The target was a nickel transport protein, or possibly one domain of it: MTIRLTAVAVALLAAGAAHAHEPRKGPNGGTLVDAGAHHVELVASGTDVKVFVSDASDAPVAPDGFKGTAVVLVGGKPTRVTLAPAGGFLSGTLAAPTEGPVKGAVQLTGPDGKTSQAKFD

The starting binder was a 121-residue nanobody: EVQLLESGGGLVQPGGSLRLSCAASGFTLSDSNMSWVRQAPGKGPEWVSGIFNDLGYIYYADSVKGRFTISRDNSKNTLYLQMNSLRAEDTAVYYCAKLEVISRRIYIGYRGQGTLVTVSS

A model of the two together, with the target as the first chain:
Amino acid sequence: MTIRLTAVAVALLAAGAAHAHEPRKGPNGGTLVDAGAHHVELVASGTDVKVFVSDASDAPVAPDGFKGTAVVLVGGKPTRVTLAPAGGFLSGTLAAPTEGPVKGAVQLTGPDGKTSQAKFD
Amino acid sequence: EVQLLESGGGLVQPGGSLRLSCAASGFTLSDSNMSWVRQAPGKGPEWVSGIFNDLGYIYYADSVKGRFTISRDNSKNTLYLQMNSLRAEDTAVYYCAKLEVISRRIYIGYRGQGTLVTVSS
């Protein structure tokens, strides 16, 4: 009787352990990663690239005063993106369309002039 | 004038190792974005690994991640590719490339003549 309860608990813990090892899902459908004092979420849809910045508590940070650059791998090919503030996020345009999670890197420079980097592997 | 000279290719058995070198002249390698690109017989070029200096970002193709390591020696103006656990599918001509960015696109601005790597029993 106790062994069956333990097996059910292990199955639930295994599901929880899988979540503990996964990259964090961001509120905008991308992957949320740490970048110094901020969290950064990268979302690519078609040719649009959006970068959302949040604080350590995952509260949104206004993109005003930020600027950035990124390299995004599209079909294994690195593509350069310039990022600028646009209505709650930083925005850029890819030379070719892509969808879903992408690999690459984002470098942001905040209003204080400090740079931070986020890697999406 | 920009020149890139690859060396270190050769015949190696599966599971073996090679270190490719790329001697650069006519520019400062550490100020540039650099990549290794390979072309297998009858196939198109494949991005193997690269350094994006301005982003502090190093990337690897999924097929080589964990086996290949890109590095550089700025005092010798030389780029390296350490290739471990070589497989038959790594057989290709390997090119060192100085990347250029035009608009949102990354191009191979310059490359060398390449060095042949053959992985065979």
């Amino acid at each position: 009787m106790t062994i069956r309860l333990t097996a059910v608990a292990v199955a639930l813990l295994a599901a929880g352990a899988a979540h503990a090892h996964e990259p964090r899902k961001g509120p905008n459908g991308g992957t949320l990663v740490d970048a110094g004092a901020h969290h950064v979420e990268l979302v690519a849809s078609g040719t649009d690239v959006k970068v959302f910045v949040s604080d350590a508590s995952d509260a949104p940070v206004a993109p005003d005063g930020f600027k950035g650059t990124a390299v995004v791998l599209v079909g294994g090919k690195p593509t350069r993106v310039t990022l600028a503030p646009a209505g709650g996020f930083l925005s850029g345009t890819l030379a070719a369309p892509t969808e879903g999670p992408v690999k690459g890197a984002v470098q942001l420079t905040g209003p204080d002039g400090k740079t931070s980097q986020a890697k999406f592997d | 004038e920009v020149q890139l000279l690859e060396s270190g290719g050769g015949l190696v058995q599966p599971g073996g190792s090679l270190r490719l070198s790329c001697a650069a002249s006519g520019f400062t390698l550490s100020d540039s974005n650099m990549s290794w690109v390979r072309q297998a017989p009858g196939k198109g070029p494949e991005w193997v690994s690269g350094i994006f200096n301005d982003l502090g970002y190093i990337y690897y193709a999924d097929s080589v991640k964990g086996r290949f390591t890109i590095s550089r020696d700025n005092s010798k103006n030389t780029l390296y590719l350490q290739m471990n656990s070589l497989r038959a599918e790594d057989t290709a001509v390997y090119y060192c490339a100085k990347l250029e960015v035009i608009s949102r696109r990354i191009y191979i601005g310059y490359r060398g003549q390449g060095t042949l790597v053959t992985v065979s029993s």

Residues are numbered sequentially along each chain, without an antibody scheme. Nothing was measured in the lab; the structures and the effect of every mutation were all computed.

The site lay mostly on the target's β-strands, where small or nonpolar residues such as A70, V71, P78, G104 and A105 were flanked by the positive charges of R80 and K103. The nanobody met this surface with F52, D54, L55, Y57 and Y59 of CDR2, while CDR3 reached target residues P78 to R80 and T93 to A95. From the framework, W47 rested against target P78 and D62 paired with target K103.

## Variant 1: D54Y

The D54Y variant was predicted to engage the target less strongly than the starting design did. In CDR2, D54 had formed a salt bridge with target R80 and a backbone hydrogen bond to target Q107. With tyrosine, the complex could not be modelled confidently, plausibly because a bulky neutral ring could not replace the charge pair.

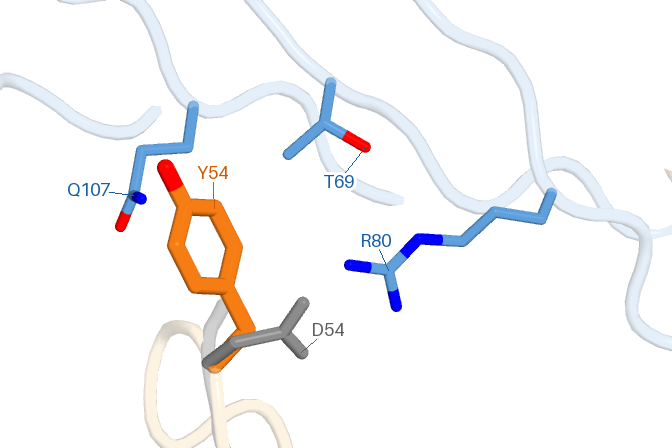
D54Y laid onto the earlier pose, with the old side chain gray, the new one orange, and target T69, R80 and Q107 blue. These views use one predicted model apiece and draw its polar contacts as dashes; the text follows the consensus of the predictions, so the two can differ.

## Variant 2: Y57N

When Y57N was applied to the starting design, predicted binding went down. This CDR2 tyrosine had lain against target G104 and A105, residues small enough to let a ring approach the strand closely. No reliable pose emerged with asparagine, whose short polar side chain probably covered that surface poorly.

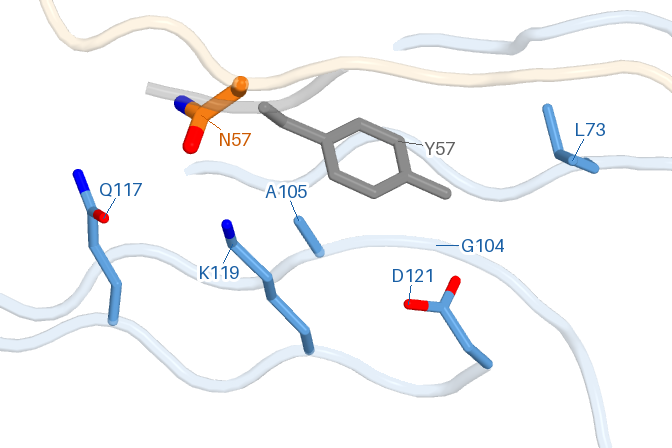
Y57N laid onto the earlier pose, with target L73, G104, A105, Q117, K119 and D121.

## Variant 3: L55T

Introducing L55T brought a decline in predicted binding from the start. The CDR2 leucine had nestled among target T69, A70, V71 and Q107, with its backbone hydrogen-bonded to Q117. Threonine is shorter and more polar, so it may have left that patch underfilled, though the variant's placement was too uncertain to tell.

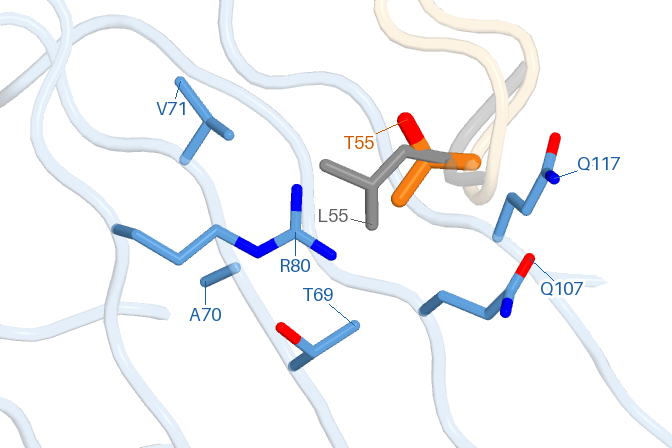
L55T laid onto the earlier pose, with target T69, A70, V71, R80, Q107 and Q117.

## Variant 4: D54P

As for D54P, computed binding dropped below that of the starting design, which remained the best so far. No dependable pose was found. Proline restricts the backbone, but like tyrosine it also lacks the charge that had paired with target R80, the simplest explanation for both results.

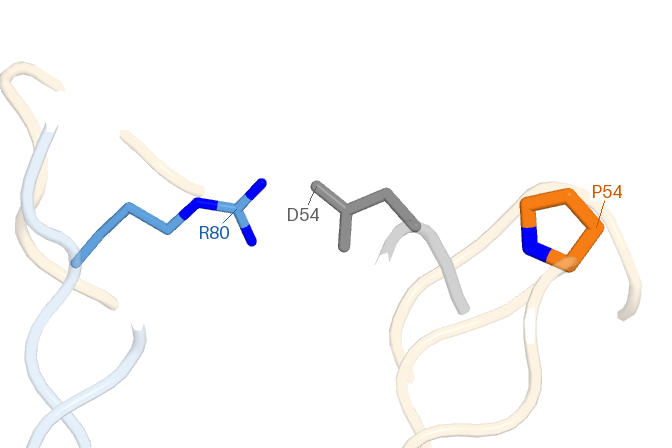
D54P laid onto the earlier pose, beside target R80.

## Variant 5: Y57W

The complex bearing Y57W was predicted to be tighter than the starting one, and the mutation was carried forward. Tryptophan kept the tyrosine's contacts with target G104 and A105, extended to V71, L73, K103 and K119, and made a hydrogen bond to D121. The larger indole seemed to suit this surface, since it could lie against aliphatic side chains, including the lysine stems, while offering its NH to an acceptor. Elsewhere, binder L55 gained contact with target A105, binder I106 reached target V71, and binder R104 hydrogen-bonded to the backbone of target T93.

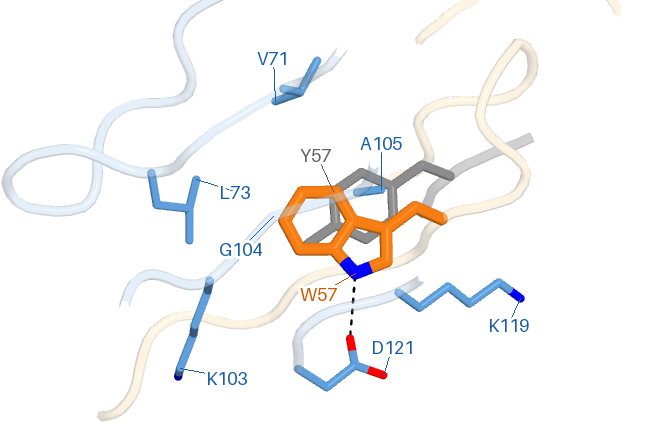
Y57W among target V71, L73, K103, G104, A105, K119 and D121.

## Variant 6: D54S

With D54S, predicted affinity fell far below that of the Y57W design. The aspartate had still been paired with target R80, and the serine variant could not be placed with confidence. That even a small polar replacement fared badly suggested that the missing charge mattered more than bulk.

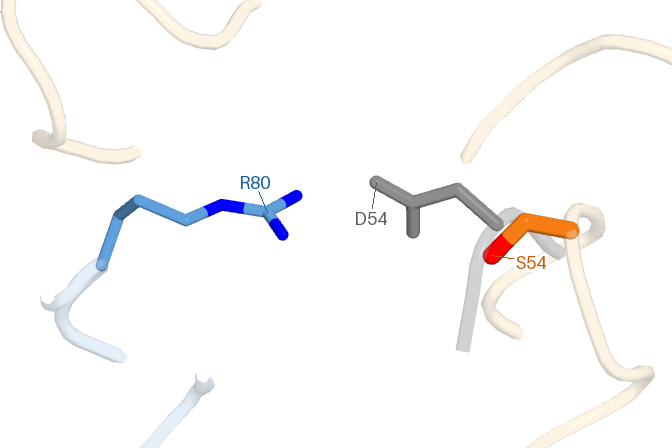
D54S laid onto the earlier pose, beside target R80.

## Variant 7: L55H

The L55H variant was modelled as engaging the target far less strongly than the best design so far. Leucine had contacted target T69, A70, V71, A105 and Q107, whereas histidine gave no trustworthy pose. Taken with threonine, this suggested that the largely nonpolar patch favored an aliphatic side chain over a polar one.

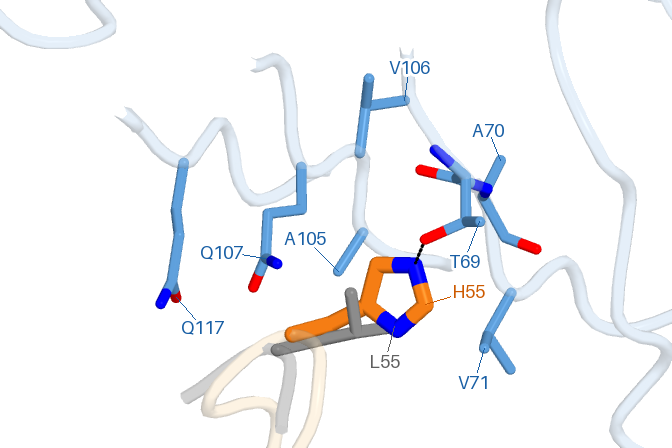
L55H with target T69, A70, V71, A105, V106, Q107 and Q117.

## Variant 8: F52W

When F52W was applied to the Y57W design, predicted binding went down sharply. The CDR2 phenylalanine had rested on target V71 and P78. There may have been too little room for a larger ring, although without a reliable pose for the variant, crowding remained an inference.

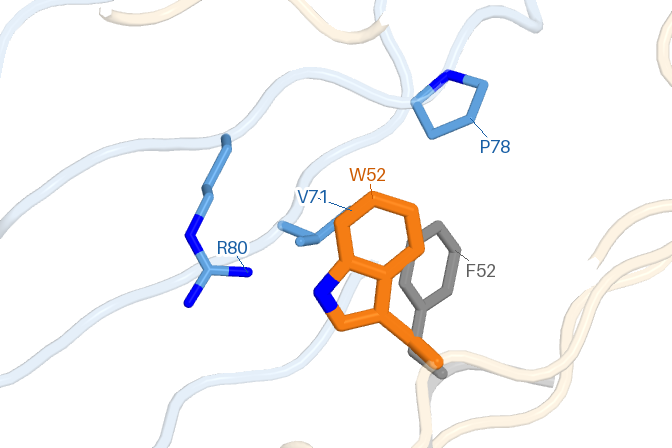
F52W with target V71, P78 and R80.

## Variant 9: R104P

Introducing R104P gave an improvement in predicted binding, making Y57W/R104P the best design so far. In CDR3, the arginine had made a backbone-to-backbone hydrogen bond with target R80 and had also bonded to the backbone of target T93 and L94. Proline kept the first bond, gave up the others and settled against target A95. It may have stiffened the loop in a useful shape, and removing a positive charge near target R80 could also have helped.

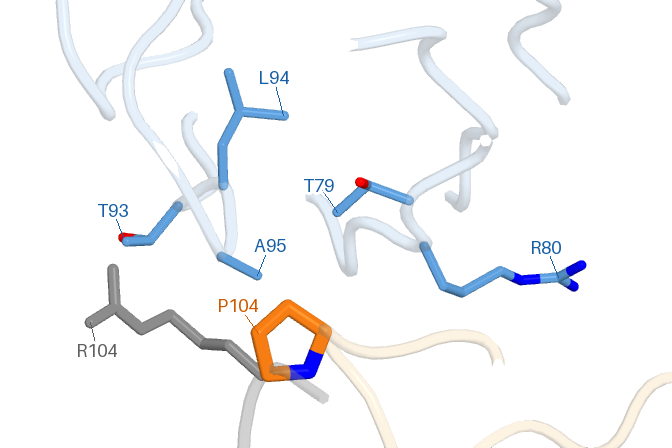
R104P with target T79, R80, T93, L94 and A95.

## Variant 10: S103W

For S103W, computed binding dropped far below that of Y57W/R104P. The CDR3 serine had only grazed target R80 and T82, while tryptophan made a hydrogen bond to T82, so the contacts did not explain the loss. Perhaps the loop could not comfortably accommodate so large a side chain.

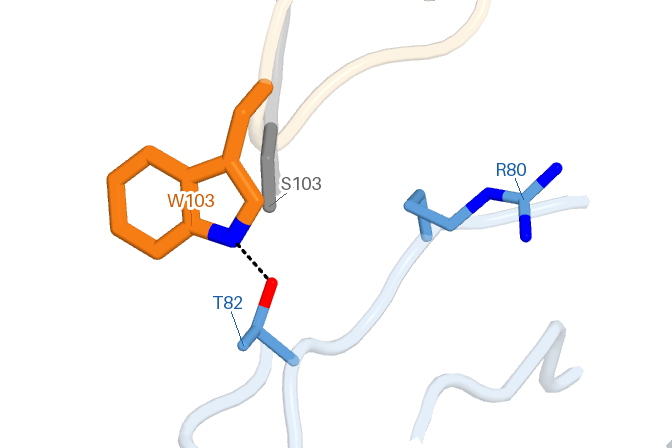
S103W beside target R80 and T82.

## Variant 11: S30G

The modelled complex bearing S30G was about as tight as that of the best design so far, and the mutation was not kept. Neither serine nor glycine at this CDR1 position made a lasting contact with the target, which probably explained the indifference.

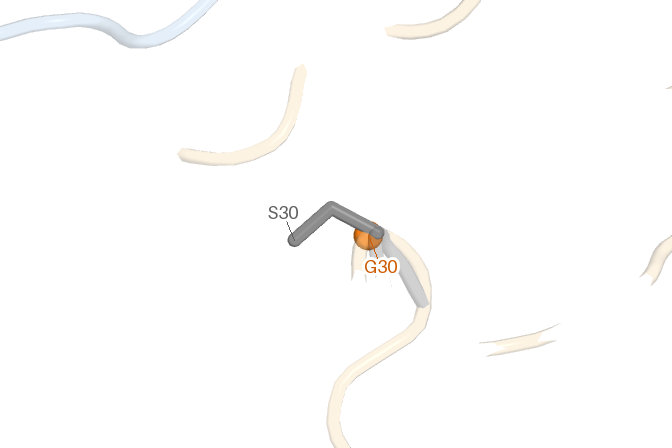
S30G with the old binder laid onto the new pose and no target residue close enough to draw.

## Variant 12: W57F

With W57F, predicted affinity fell relative to Y57W/R104P. Phenylalanine still covered target V71, G104 and A105, but lost L73, K103, K119 and the hydrogen bond to D121. Binder I106 also lost touch with target V71. New contacts from binder Y59 to target P78, and from binder S103 to the backbone of target R80, apparently did not make up for the smaller ring.

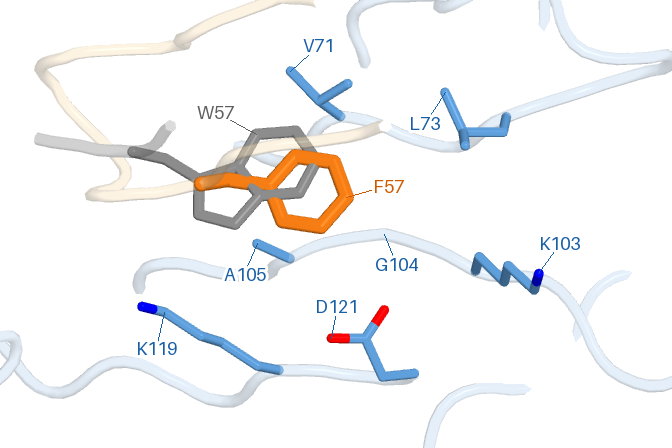
W57F among target V71, L73, K103, G104, A105, K119 and D121.

## Variant 13: I106V

The I106V variant was predicted to engage the target about as strongly as the best design so far. One carbon shorter, this CDR3 side chain still lay along target P78, T79 and R80 but no longer reached V71, while binder S103 gained a hydrogen bond to target T82. These changes were either minor or offset each other, and isoleucine stayed.

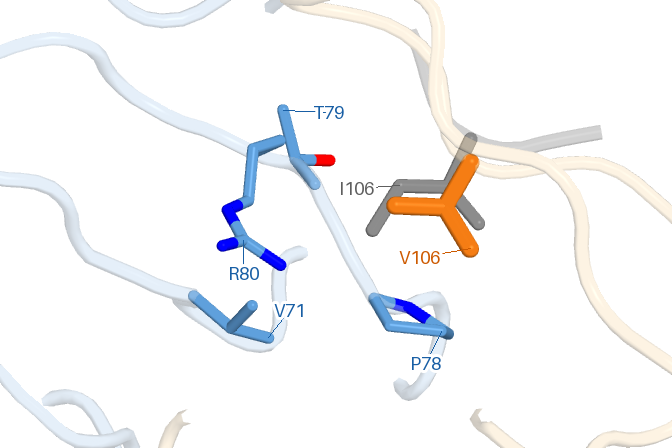
I106V with target V71, P78, T79 and R80.

## Variant 14: W57Y

When W57Y was applied to Y57W/R104P, restoring the original tyrosine, predicted binding went down. The ring touched target V71, G104 and A105 and hydrogen-bonded to the G104 backbone, but lost L73, K103, K119 and D121. The surrounding contacts shifted as they had with phenylalanine, and binder L55 also lost target A105. Both smaller aromatics thus pointed to the value of the indole's reach and its bond to target D121, without separating the two.

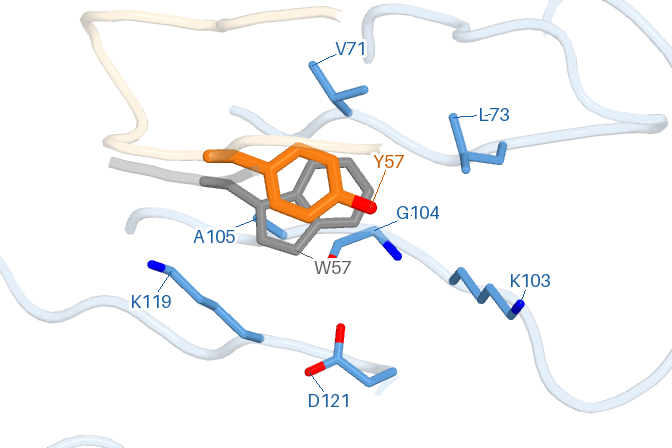
W57Y among target V71, L73, K103, G104, A105, K119 and D121.

## Variant 15: F52I

Introducing F52I improved predicted binding over Y57W/R104P, and the mutation was carried forward with those two. Isoleucine kept the contact with target V71 but gave up P78, which binder Y59 now touched, and binder P104 lost its contact with target A95. The contacts alone did not account for the gain. Given the result with tryptophan here, a smaller side chain may have let CDR2 seat more comfortably.

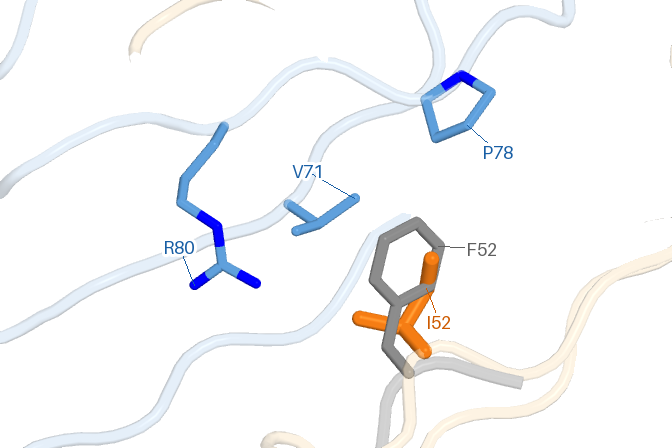
F52I with target V71, P78 and R80.

## Variant 16: D54S

As for D54S, now made in F52I/Y57W/R104P, computed binding went down and the aspartate was retained. This time the variant could be placed: serine only brushed target Q107 and Q117, and the salt bridge to R80 was gone. Binder S103 gained a hydrogen bond to target R80, but binder L55 and I106 lost contact with target A70 and T79, respectively. The penalty was milder than before, perhaps because the rest of the interface had improved.

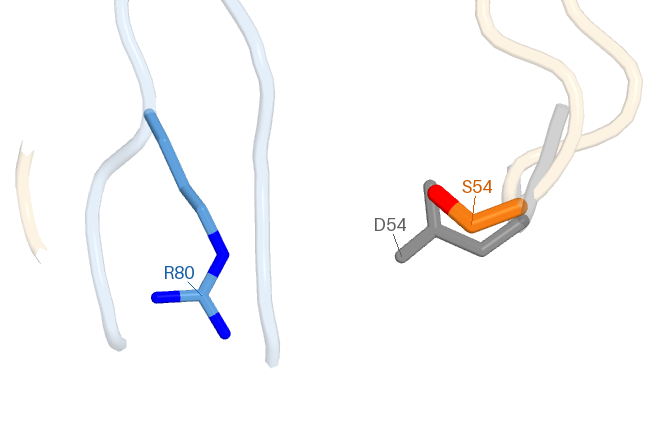
D54S beside target R80.

## Variant 17: G56N

The complex bearing G56N was predicted to be about as tight as that of the best design so far, and glycine stayed. Both residues at this CDR2 position hydrogen-bonded to target K119 through their backbone, so the added side chain seemed to contribute little.

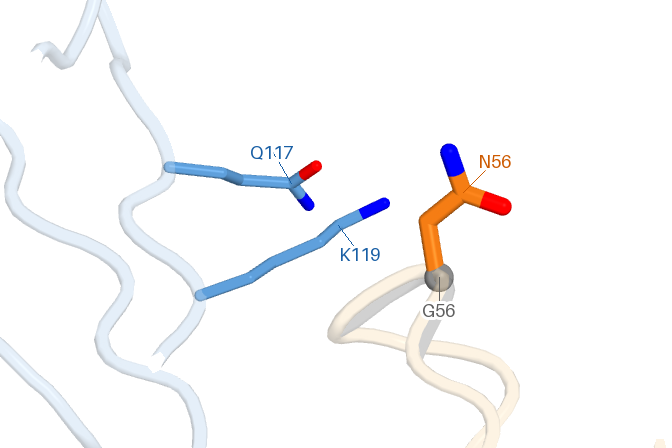
G56N with target Q117 and K119.

## The final design and what the target favored

The best design overall was F52I/Y57W/R104P, with a confidently modelled interface and predicted binding far better than at the start. Its sequence was: EVQLLESGGGLVQPGGSLRLSCAASGFTLSDSNMSWVRQAPGKGPEWVSGIINDLGWIYYADSVKGRFTISRDNSKNTLYLQMNSLRAEDTAVYYCAKLEVISPRIYIGYRGQGTLVTVSS

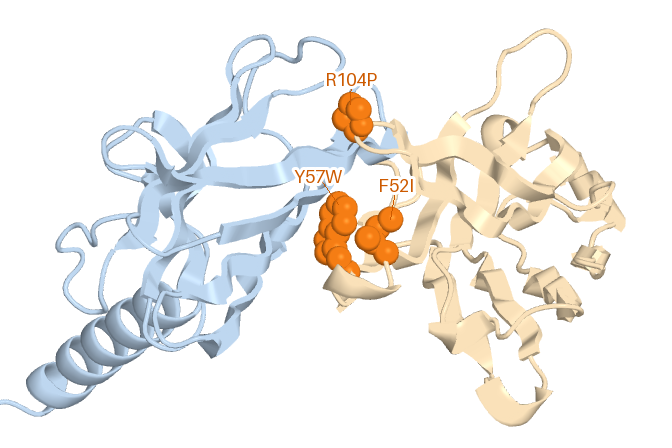
The whole final complex, with the target pale blue, the binder pale orange and the side chains that differ from the start as orange spheres.

The predictions favored a CDR2 that covered the nonpolar surface around target V71 and A105 and met the charges at its edges. That meant tryptophan at binder position 57, spanning the strands and bonding to target D121, leucine at 55, and isoleucine rather than an aromatic at 52. At 54 they favored aspartate opposite target R80 over every neutral replacement tried.

In CDR3, they favored proline at 104, with its backbone bond to target R80 intact, and accepted either isoleucine or valine at 106. Binder W47, Y59 and D62 also contacted the target but were never varied, while the mutations at 30 and 56 made little difference. The changes to avoid, by these predictions, were removing the charge at 54, putting a polar residue at 55, shrinking the side chain at 57, and placing tryptophan at 52 or 103.